# Side-chain replacements in a minibinder against Csm2

The target is Csm2, a protein associated with bacterial type III-A CRISPR systems. Its site is mostly helical, with aromatic and aliphatic side chains bordered by charged ones. All structures and binding effects described here are computed, and none is measured.

Target sequence: MTERPAEPFRDRWARLSVCEQMANIGSEVGRGLNWRNKGNEDQSRKAVIRALDLLNLSLDTVRPFSRLKEFARLREALVDYFFESNQFASSEKLWRSYFDHFNYFARRNR

Starting binder, 77 residues: METLIEFLEEIEERDPERAIFILFLYIFLQQAFVAMLKRGEEPTFENFVRAVERKLPEDIREKFTEEELERIFEILA

Predicted starting complex, target first:
């Protein structure tokens, strides 16, 4: 047995760029959308809960404070779409496009 | 017609943090645009800005230039 305890996920998460964090959140949202399209609400709910857990971690680690408000508004919009009445009028196309932009900027070879 | 990526890459050349800020807020600008349409308002720049102010009252006009909002409006329209 030569393994050491791994670094806490919270610390690894906090070192990701905003675009990388949003790309990972978007991956879980995308899975939630895929499961919903297949009619599997249980798996959709589980994927979105993972996305919200990641978003909560971003809320706990975010700098600067002004971005805290933006993460909180994003969380509210996701909850509204997936679990409430969609009063903010989001759509599947809107969510996929939004997170795809973060994917682009996170993975672009520079 | 300019895409969001093209717009943001232009901003990024001078201010990478600004590009991320705009990208992050983009979803809320989209929501304001849709809310404008749902209220039966004509999709004009003036009506768009008013809708954004209803959505993000303490931030928008202080955080965006009019030119940035115009370009975002053209992307959304």
């Amino acid at each position: 047995m030569t393994e050491r305890p791994a670094e806490p996920f919270r610390d690894r998460w906090a070192r990701l760029s905003v675009c990388e964090q949003m790309a990972n959140i978007g991956s879980e949202v995308g899975r939630g959308l895929n499961w919903r399209n297949k009619g599997n609400e249980d798996q959709s709910r589980k994927a979105v809960i993972r996305a919200l857990d990641l978003l909560n971690l971003s809320l706990d680690t975010v700098r600067p404070f002004s971005r805290l408000k933006e993460f909180a508004r994003l969380r509210e919009a996701l909850v509204d779409y997936f679990f409430e009445s969609n009063q903010f009028a989001s759509s599947e196309k809107l969510w996929r496009s939004y997170f795809d932009h973060f994917n682009y900027f996170a993975r672009r070879n520079r | 017609m300019e895409t969001l990526i093209e717009f943001l890459e232009e901003i990024e050349e001078r201010d990478p943090e600004r590009a991320i800020f705009i990208l992050f807020l983009y979803i809320f600008l989209q929501q304001a645009f849709v809310a404008m349409l749902k209220r039966g308002e004509e999709p004009t720049f003036e009506n768009f800005v008013r809708a954004v102010e209803r959505k993000l009252p303490e931030d928008i006009r202080e955080k965006f230039t009019e030119e940035e909002l115009e370009r975002i409006f053209e992307i959304l329209a």

Binder helix 1 lies against target His101, Tyr104, Phe105 and Arg108. Helix 2 covers a hydrophobic surface that includes target Val18, Phe71, Leu94, Trp95, Tyr98 and Phe102. Each trial modifies the best design so far, initially the starting binder, and is compared with it. Replacements always refer to the binder.

## Trial 1

Phe24→Lys + Gln31→Arg + Lys55→Glu probably gives a much worse binder, according to the prediction. No reliable complex emerges, so the new contacts are unknown. Phe24, on helix 2, sits among target Val18, Met22, Phe71, Leu74 and Phe102, where lysine may be poorly accommodated, but the other replacements could also be responsible. The starting design is kept.

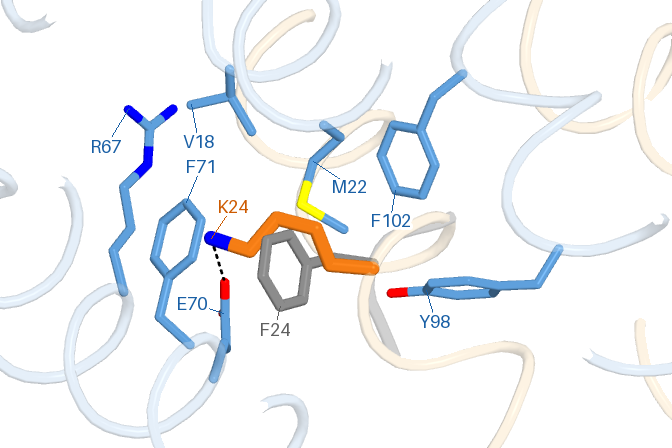
Phe24→Lys near target Val18, Met22, Phe71 and Phe102, with the old side chain gray, the new one orange and target residues blue. These views use one predicted model apiece and draw its polar contacts as dashes; a bond that most other predictions lack is treated as absent in the text.

## Trial 2

The predicted binding call for Leu8→Lys + Leu23→Ile + Ile27→Tyr is a large loss. Lys8 still touches target Phe105 but brings positive charge close to target Arg108. Ile23 loses leucine's contact with target His101. Tyr27 keeps its hydrophobic neighbors and hydrogen-bonds to target Ser90, yet charge repulsion and altered packing plausibly outweigh that bond. The set is discarded.

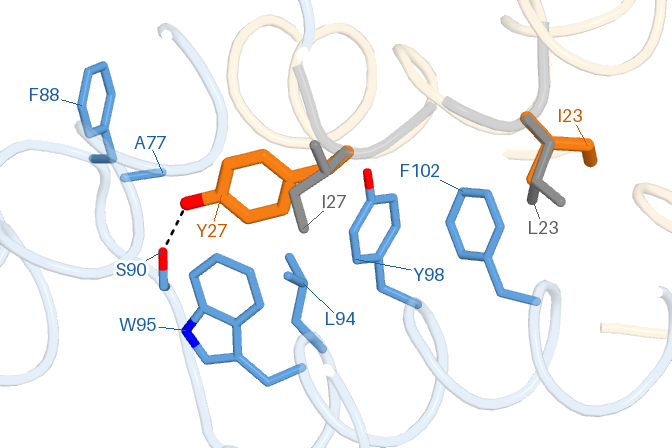
Ile27→Tyr and Leu23→Ile with target Ser90, Leu94, Trp95, Tyr98 and Phe102.

## Trial 3

If Leu8→Pro + Phe28→Leu + Glu58→Tyr is applied, predicted binding falls sharply. The binder has no dependable placement, and nothing is retained. Proline may disrupt helix 1 where Leu8 meets target Phe105, while leucine offers target Arg73 less surface than the Phe28 ring. Glu58 has no consistent contact to lose.

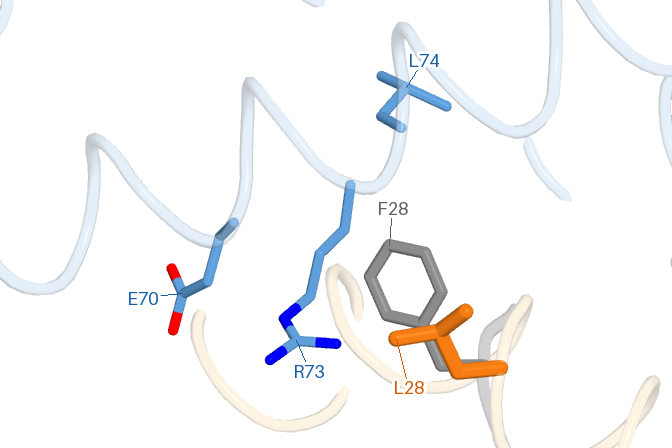
Phe28→Leu beside target Glu70, Arg73 and Leu74.

## Trial 4

What Glu17→Arg + Leu23→Ala + Leu56→Tyr produces is much weaker predicted binding, again without a trustworthy complex. Arginine replaces the acidic partner of target Arg67 with a like charge. Alanine removes most of a side chain that rests against target His101, Phe102 and Phe105. Either could explain the loss, and the starting design stays.

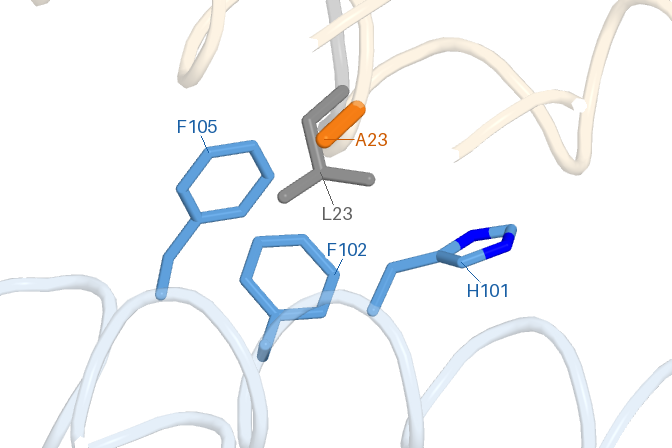
Leu23→Ala facing target His101, Phe102 and Phe105.

## Trial 5

Under Leu4→Phe + Phe24→Met + Ile27→Leu, the interface is predicted to become stronger. Phe4 stays on target His101, and Leu27 on target Leu94, Trp95 and Tyr98. Met24 exchanges target Met22 and Leu74 for Arg67 and keeps the backbone hydrogen bond to Tyr98. Binder Tyr26 and Phe28 newly reach target His101 and Ala77, respectively, suggesting that helix 2 seats better. This becomes the best design so far.

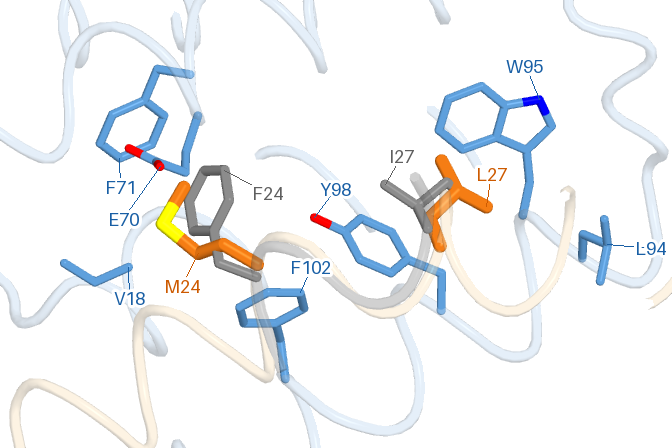
Phe24→Met and Ile27→Leu among target Val18, Phe71, Leu94, Trp95, Tyr98 and Phe102.

## Trial 6

Leu8→Ile + Glu9→Ser + Glu12→Asn is predicted to make a worse binder. Ile8 retains target Phe105, but Ser9 loses the hydrogen bond to target Tyr104 and only grazes Phe105. The salt bridges from both glutamates to target Arg108 vanish. Helix 1 appears to give up polar contacts without gaining packing, and the set is dropped.

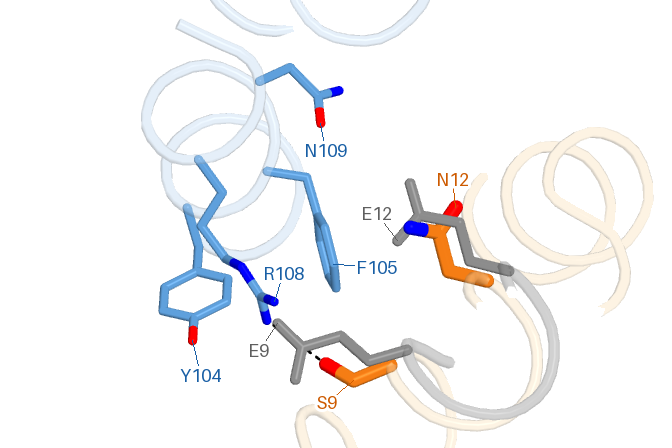
Glu9→Ser and Glu12→Asn opposite target Tyr104, Phe105 and Arg108.

## Trial 7

The predicted call for Ile5→Leu + Met24→Arg + Lys55→Thr is essentially no change. Leu5 preserves isoleucine's contacts. Arg24 still lies against target Val18 and Phe102 and forms a salt bridge with Glu70, but it loses Phe71 and approaches the like-charged Arg67. Thr55 trades a hydrogen bond to the target Phe88 backbone for one involving Arg73. These effects may cancel, showing that charge at position 24 can be tolerated. The trial 5 design remains.

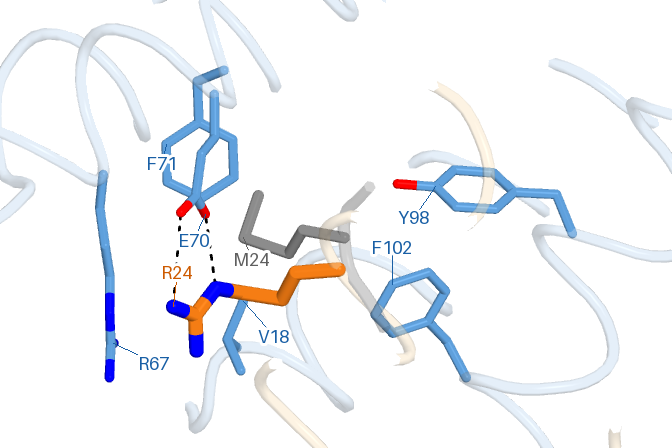
Met24→Arg with target Val18, Arg67, Glu70, Phe71 and Phe102.

## Trial 8

If Ile5→Ala + Glu9→Lys + Glu58→Asp is applied, binding is expected to go down. Ala5 is too short to cover target His101, Tyr104 and Phe105 as isoleucine does, and Lys9 keeps none of glutamate's contacts. Asp58 gains a salt bridge to target Lys69, which apparently cannot compensate for the losses on helix 1. The replacements are not kept.

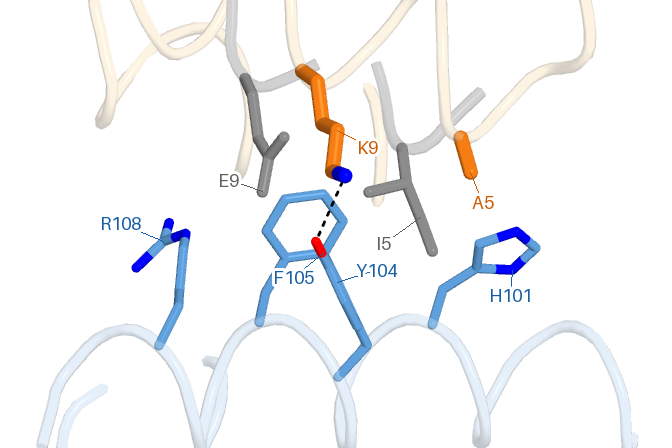
Glu9→Lys and Ile5→Ala near target His101, Tyr104, Phe105 and Arg108.

## Trial 9

Tyr26→Ile + Gln31→Arg + Glu58→Arg produces far weaker computed binding. Target His101 loses contact with binder positions 26 and 4. Arg31 touches target Phe88 but gives up glutamine's hydrogen bond to Ser90, and Arg58 finds no steady partner. Uncovering His101 is a plausible cause, although Arg31 also appears in the large loss of trial 1. The set is rejected.

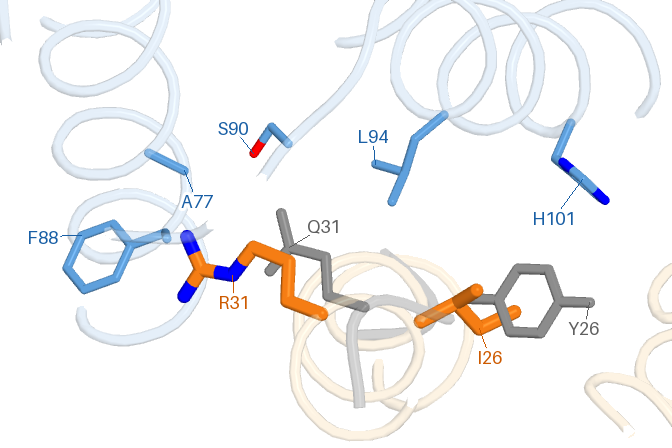
Gln31→Arg and Tyr26→Ile with target Phe88, Ser90 and His101.

## Trial 10

Under Glu9→Gln + Leu27→Gln + Glu58→Tyr, the modelled interface becomes much weaker. Gln9 keeps target Tyr104 and Phe105 but cannot form the Arg108 salt bridge. Gln27 loses target Leu94 and puts an amide against Trp95 and Tyr98, probably a poor setting for a polar group. Tyr58 makes no lasting contact. None is carried forward.

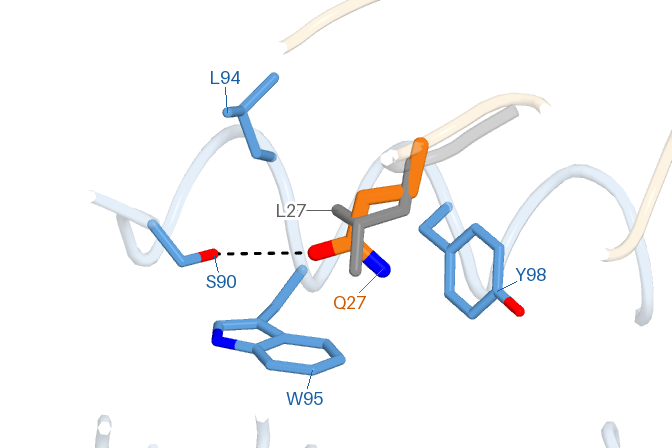
Leu27→Gln beside target Leu94, Trp95 and Tyr98.

## Trial 11

Ile5→Val + Leu25→Ile + Leu27→Ile yields a worse binder in the prediction. Val5 holds target Tyr104 but loses His101 and Phe105. Ile25 and Ile27 keep their partners, while binder Leu23 slips off target Phe105. Reduced coverage of that ring may explain the result better than the subtle shape changes on helix 2. The trial 5 design stands.

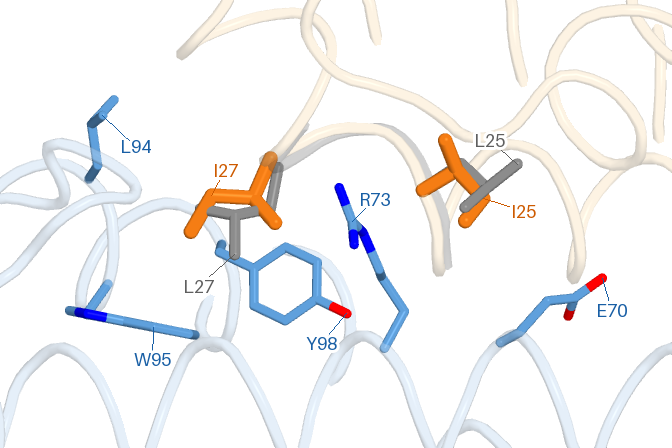
Leu27→Ile and Leu25→Ile with target Glu70, Arg73, Leu94, Trp95 and Tyr98.

## Trial 12

The predicted binding call for Phe4→Met + Glu9→Leu + Leu25→Asn is a gain. Met4 maintains contact with target His101. Leu9 gives up glutamate's hydrogen bond and salt bridge and lies against target Tyr104 and Phe105. Asn25 hydrogen-bonds to target Glu70, which leucine merely touches. The design seems to match chemistry better, placing hydrocarbon against rings and an amide against a carboxylate. It becomes the best design so far.

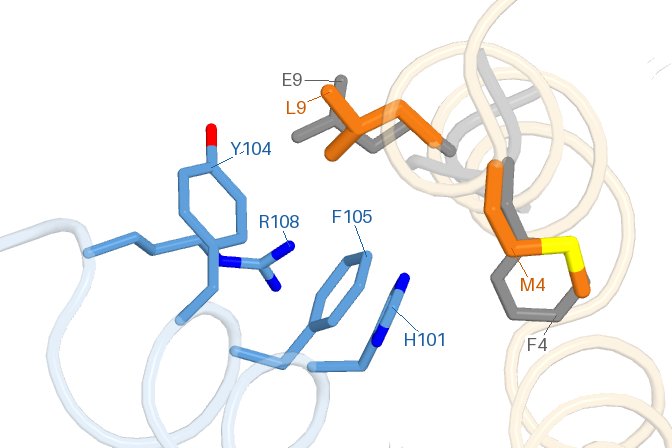
Glu9→Leu and Phe4→Met against target His101, Tyr104, Phe105 and Arg108.

## Trial 13

If Arg18→Lys + Ile20→Leu + Gln31→Met is applied, predicted binding goes up. Binder position 18 has no regular target contact with either side chain. Leu20 keeps target Val18 and adds Arg67. Met31 rests on target Phe88 and Ser90, forgoing glutamine's hydrogen bond, and binder Tyr26 gains target Tyr98. Broader packing along helix 2 is the likely benefit, and all three replacements join the best design so far.

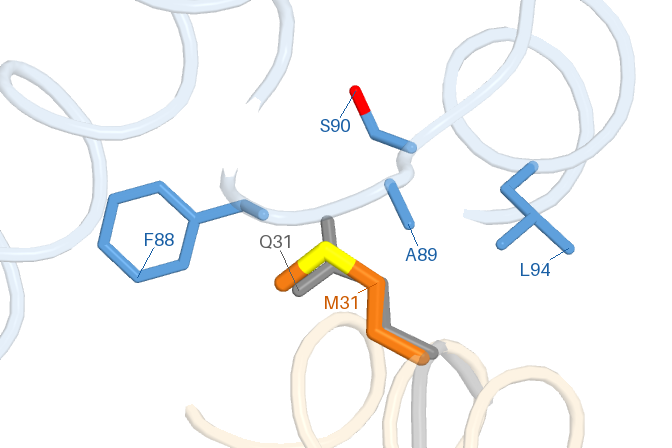
Gln31→Met near target Phe88, Ala89, Ser90 and Leu94.

## Trial 14

What Glu17→Gln + Asn25→Lys + Gln30→Ala produces is weaker predicted binding. Gln17 gains a hydrogen bond to target Arg67. However, Lys25 loses asparagine's hydrogen bonds to target Glu70 and Arg73 and brings like charge near the latter. Ala30 touches target Leu94 but cannot bond to Ser97. New salt bridges from binder helix 4 apparently do not offset this, and the set is discarded.

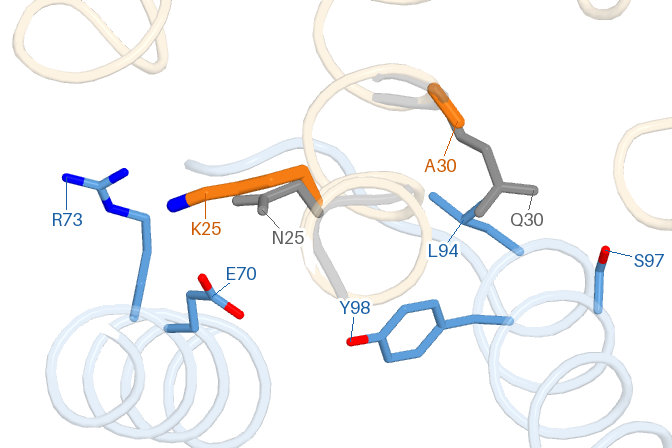
Asn25→Lys and Gln30→Ala with target Glu70, Arg73, Leu94 and Ser97.

## Trial 15

Under Phe21→Ile + Gln30→Gly + Leu56→Asn, the interface is expected to weaken. Positions 21 and 56 are marginal to the interface before and after. Gly30 loses the hydrogen bond to target Ser97 and most contact with Leu94, and glycine may also loosen helix 2. Binder Met24 loses target Met22 and Arg67 as well. The trial 13 design is retained.

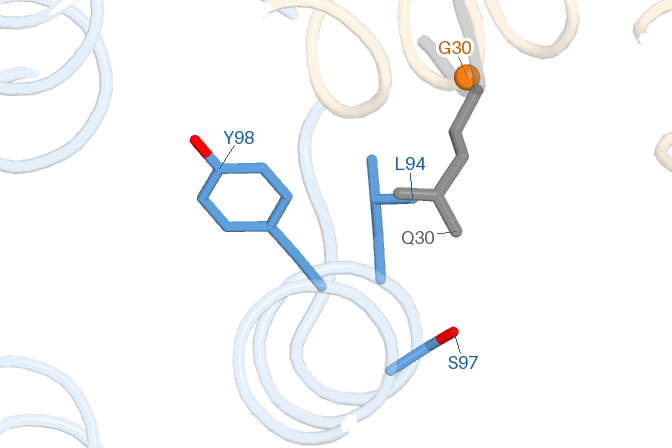
Gln30→Gly opposite target Leu94, Ser97 and Tyr98.

## Trial 16

Met4→Asp + Leu20→Ala + Asp59→Asn is probably a worse binder, as modelled. Asp4 adds a hydrogen bond to target His101, but Ala20 scarcely reaches target Val18 and Arg67. Asn59, on helix 4, reduces the salt bridge with target Lys69 to simple contact. The lost packing and charge pairing may both matter, and the set is dropped.

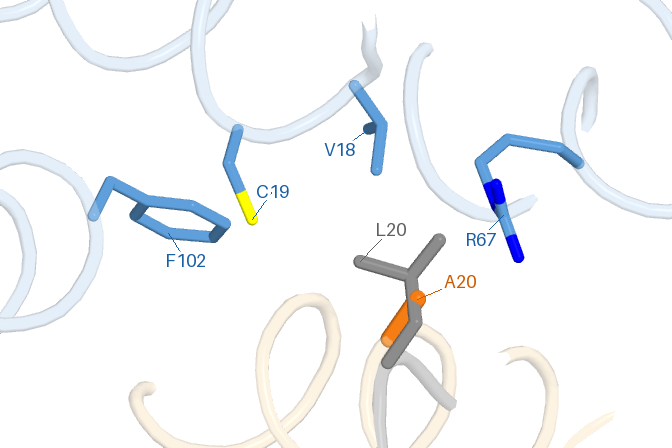
Leu20→Ala near target Val18, Cys19, Arg67 and Phe102.

## Trial 17

The computed call for Leu9→Glu + Asn25→Ser + Leu27→Pro is a loss. Glu9 restores the hydrogen bond to target Tyr104 and the salt bridge to Arg108. Ser25 appears too short to bridge target Glu70 and Arg73, while Pro27 loses target Trp95 and may distort helix 2. The contacts point to helix 2 as the likelier source of the loss. Nothing is adopted.

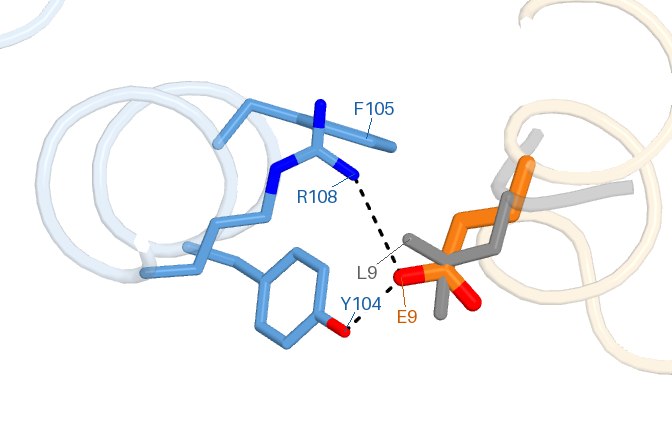
Leu9→Glu facing target Tyr104, Phe105 and Arg108.

## Trial 18

If Tyr26→Trp + Phe28→Leu + Asp59→Thr is applied, predicted binding goes down. Trp26 meets the same target residues as tyrosine, Tyr98 and His101. Leu28 no longer reaches target Ala77, and Thr59 replaces the Lys69 salt bridge with a hydrogen bond. Binder Gln30 also loses its bond to target Ser97. These small losses plausibly add up, and the set is not kept.

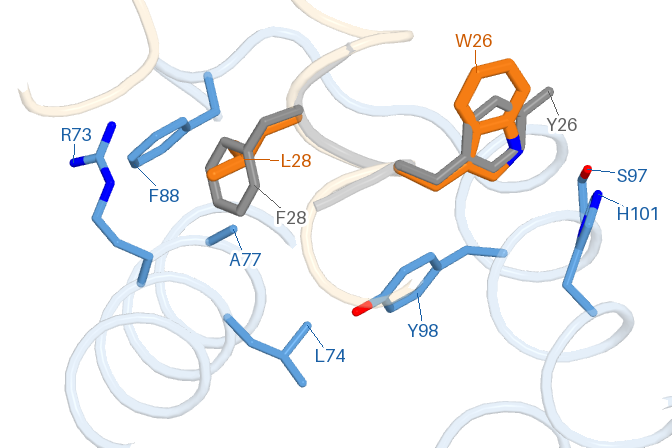
Tyr26→Trp and Phe28→Leu with target Arg73, Ala77, Phe88, Tyr98 and His101.

## The final design

The best design overall comes from trial 13. It has a confidently modelled interface and is predicted to bind far better than the start. It carries Leu4→Met + Glu9→Leu + Arg18→Lys + Ile20→Leu + Phe24→Met + Leu25→Asn + Ile27→Leu + Gln31→Met.

Final sequence: METMIEFLLEIEERDPEKALFILMNYLFLQMAFVAMLKRGEEPTFENFVRAVERKLPEDIREKFTEEELERIFEILA

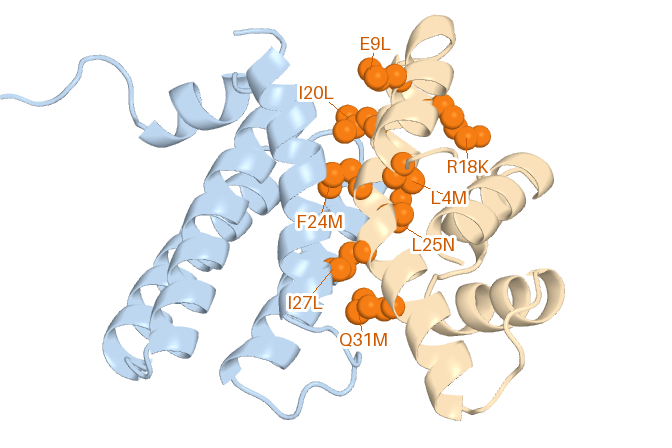
The final complex, with the target pale blue, the binder pale orange and side chains that differ from the start as orange spheres.

## What the predictions favor for Csm2

Because replacements are tested in groups, preferences at single positions are inferences. On binder helix 1, the predictions favor sizeable nonpolar side chains over target His101, Tyr104 and Phe105: Met4, Ile5 (or leucine), Leu8 and Leu9. Glu12 supplies a negative charge for target Arg108.

Helix 2 carries most of the interface. It favors leucine at 20, 23 and 27, methionine at 24 and 31, and the aromatic rings of Tyr26 and Phe28. Polar groups suit positions where the target offers partners: Asn25 for Glu70 and Arg73, Gln30 for Ser97 and, on helix 4, Asp59 for Lys69.

The predictions argue against proline or glycine in the contact helices, short side chains at 5, 20, 23, 25 and 30, and glutamine or tyrosine at 27. They also disfavor arginine at 31 and lysine at 8, 9 or 25, positions that lie near target arginines.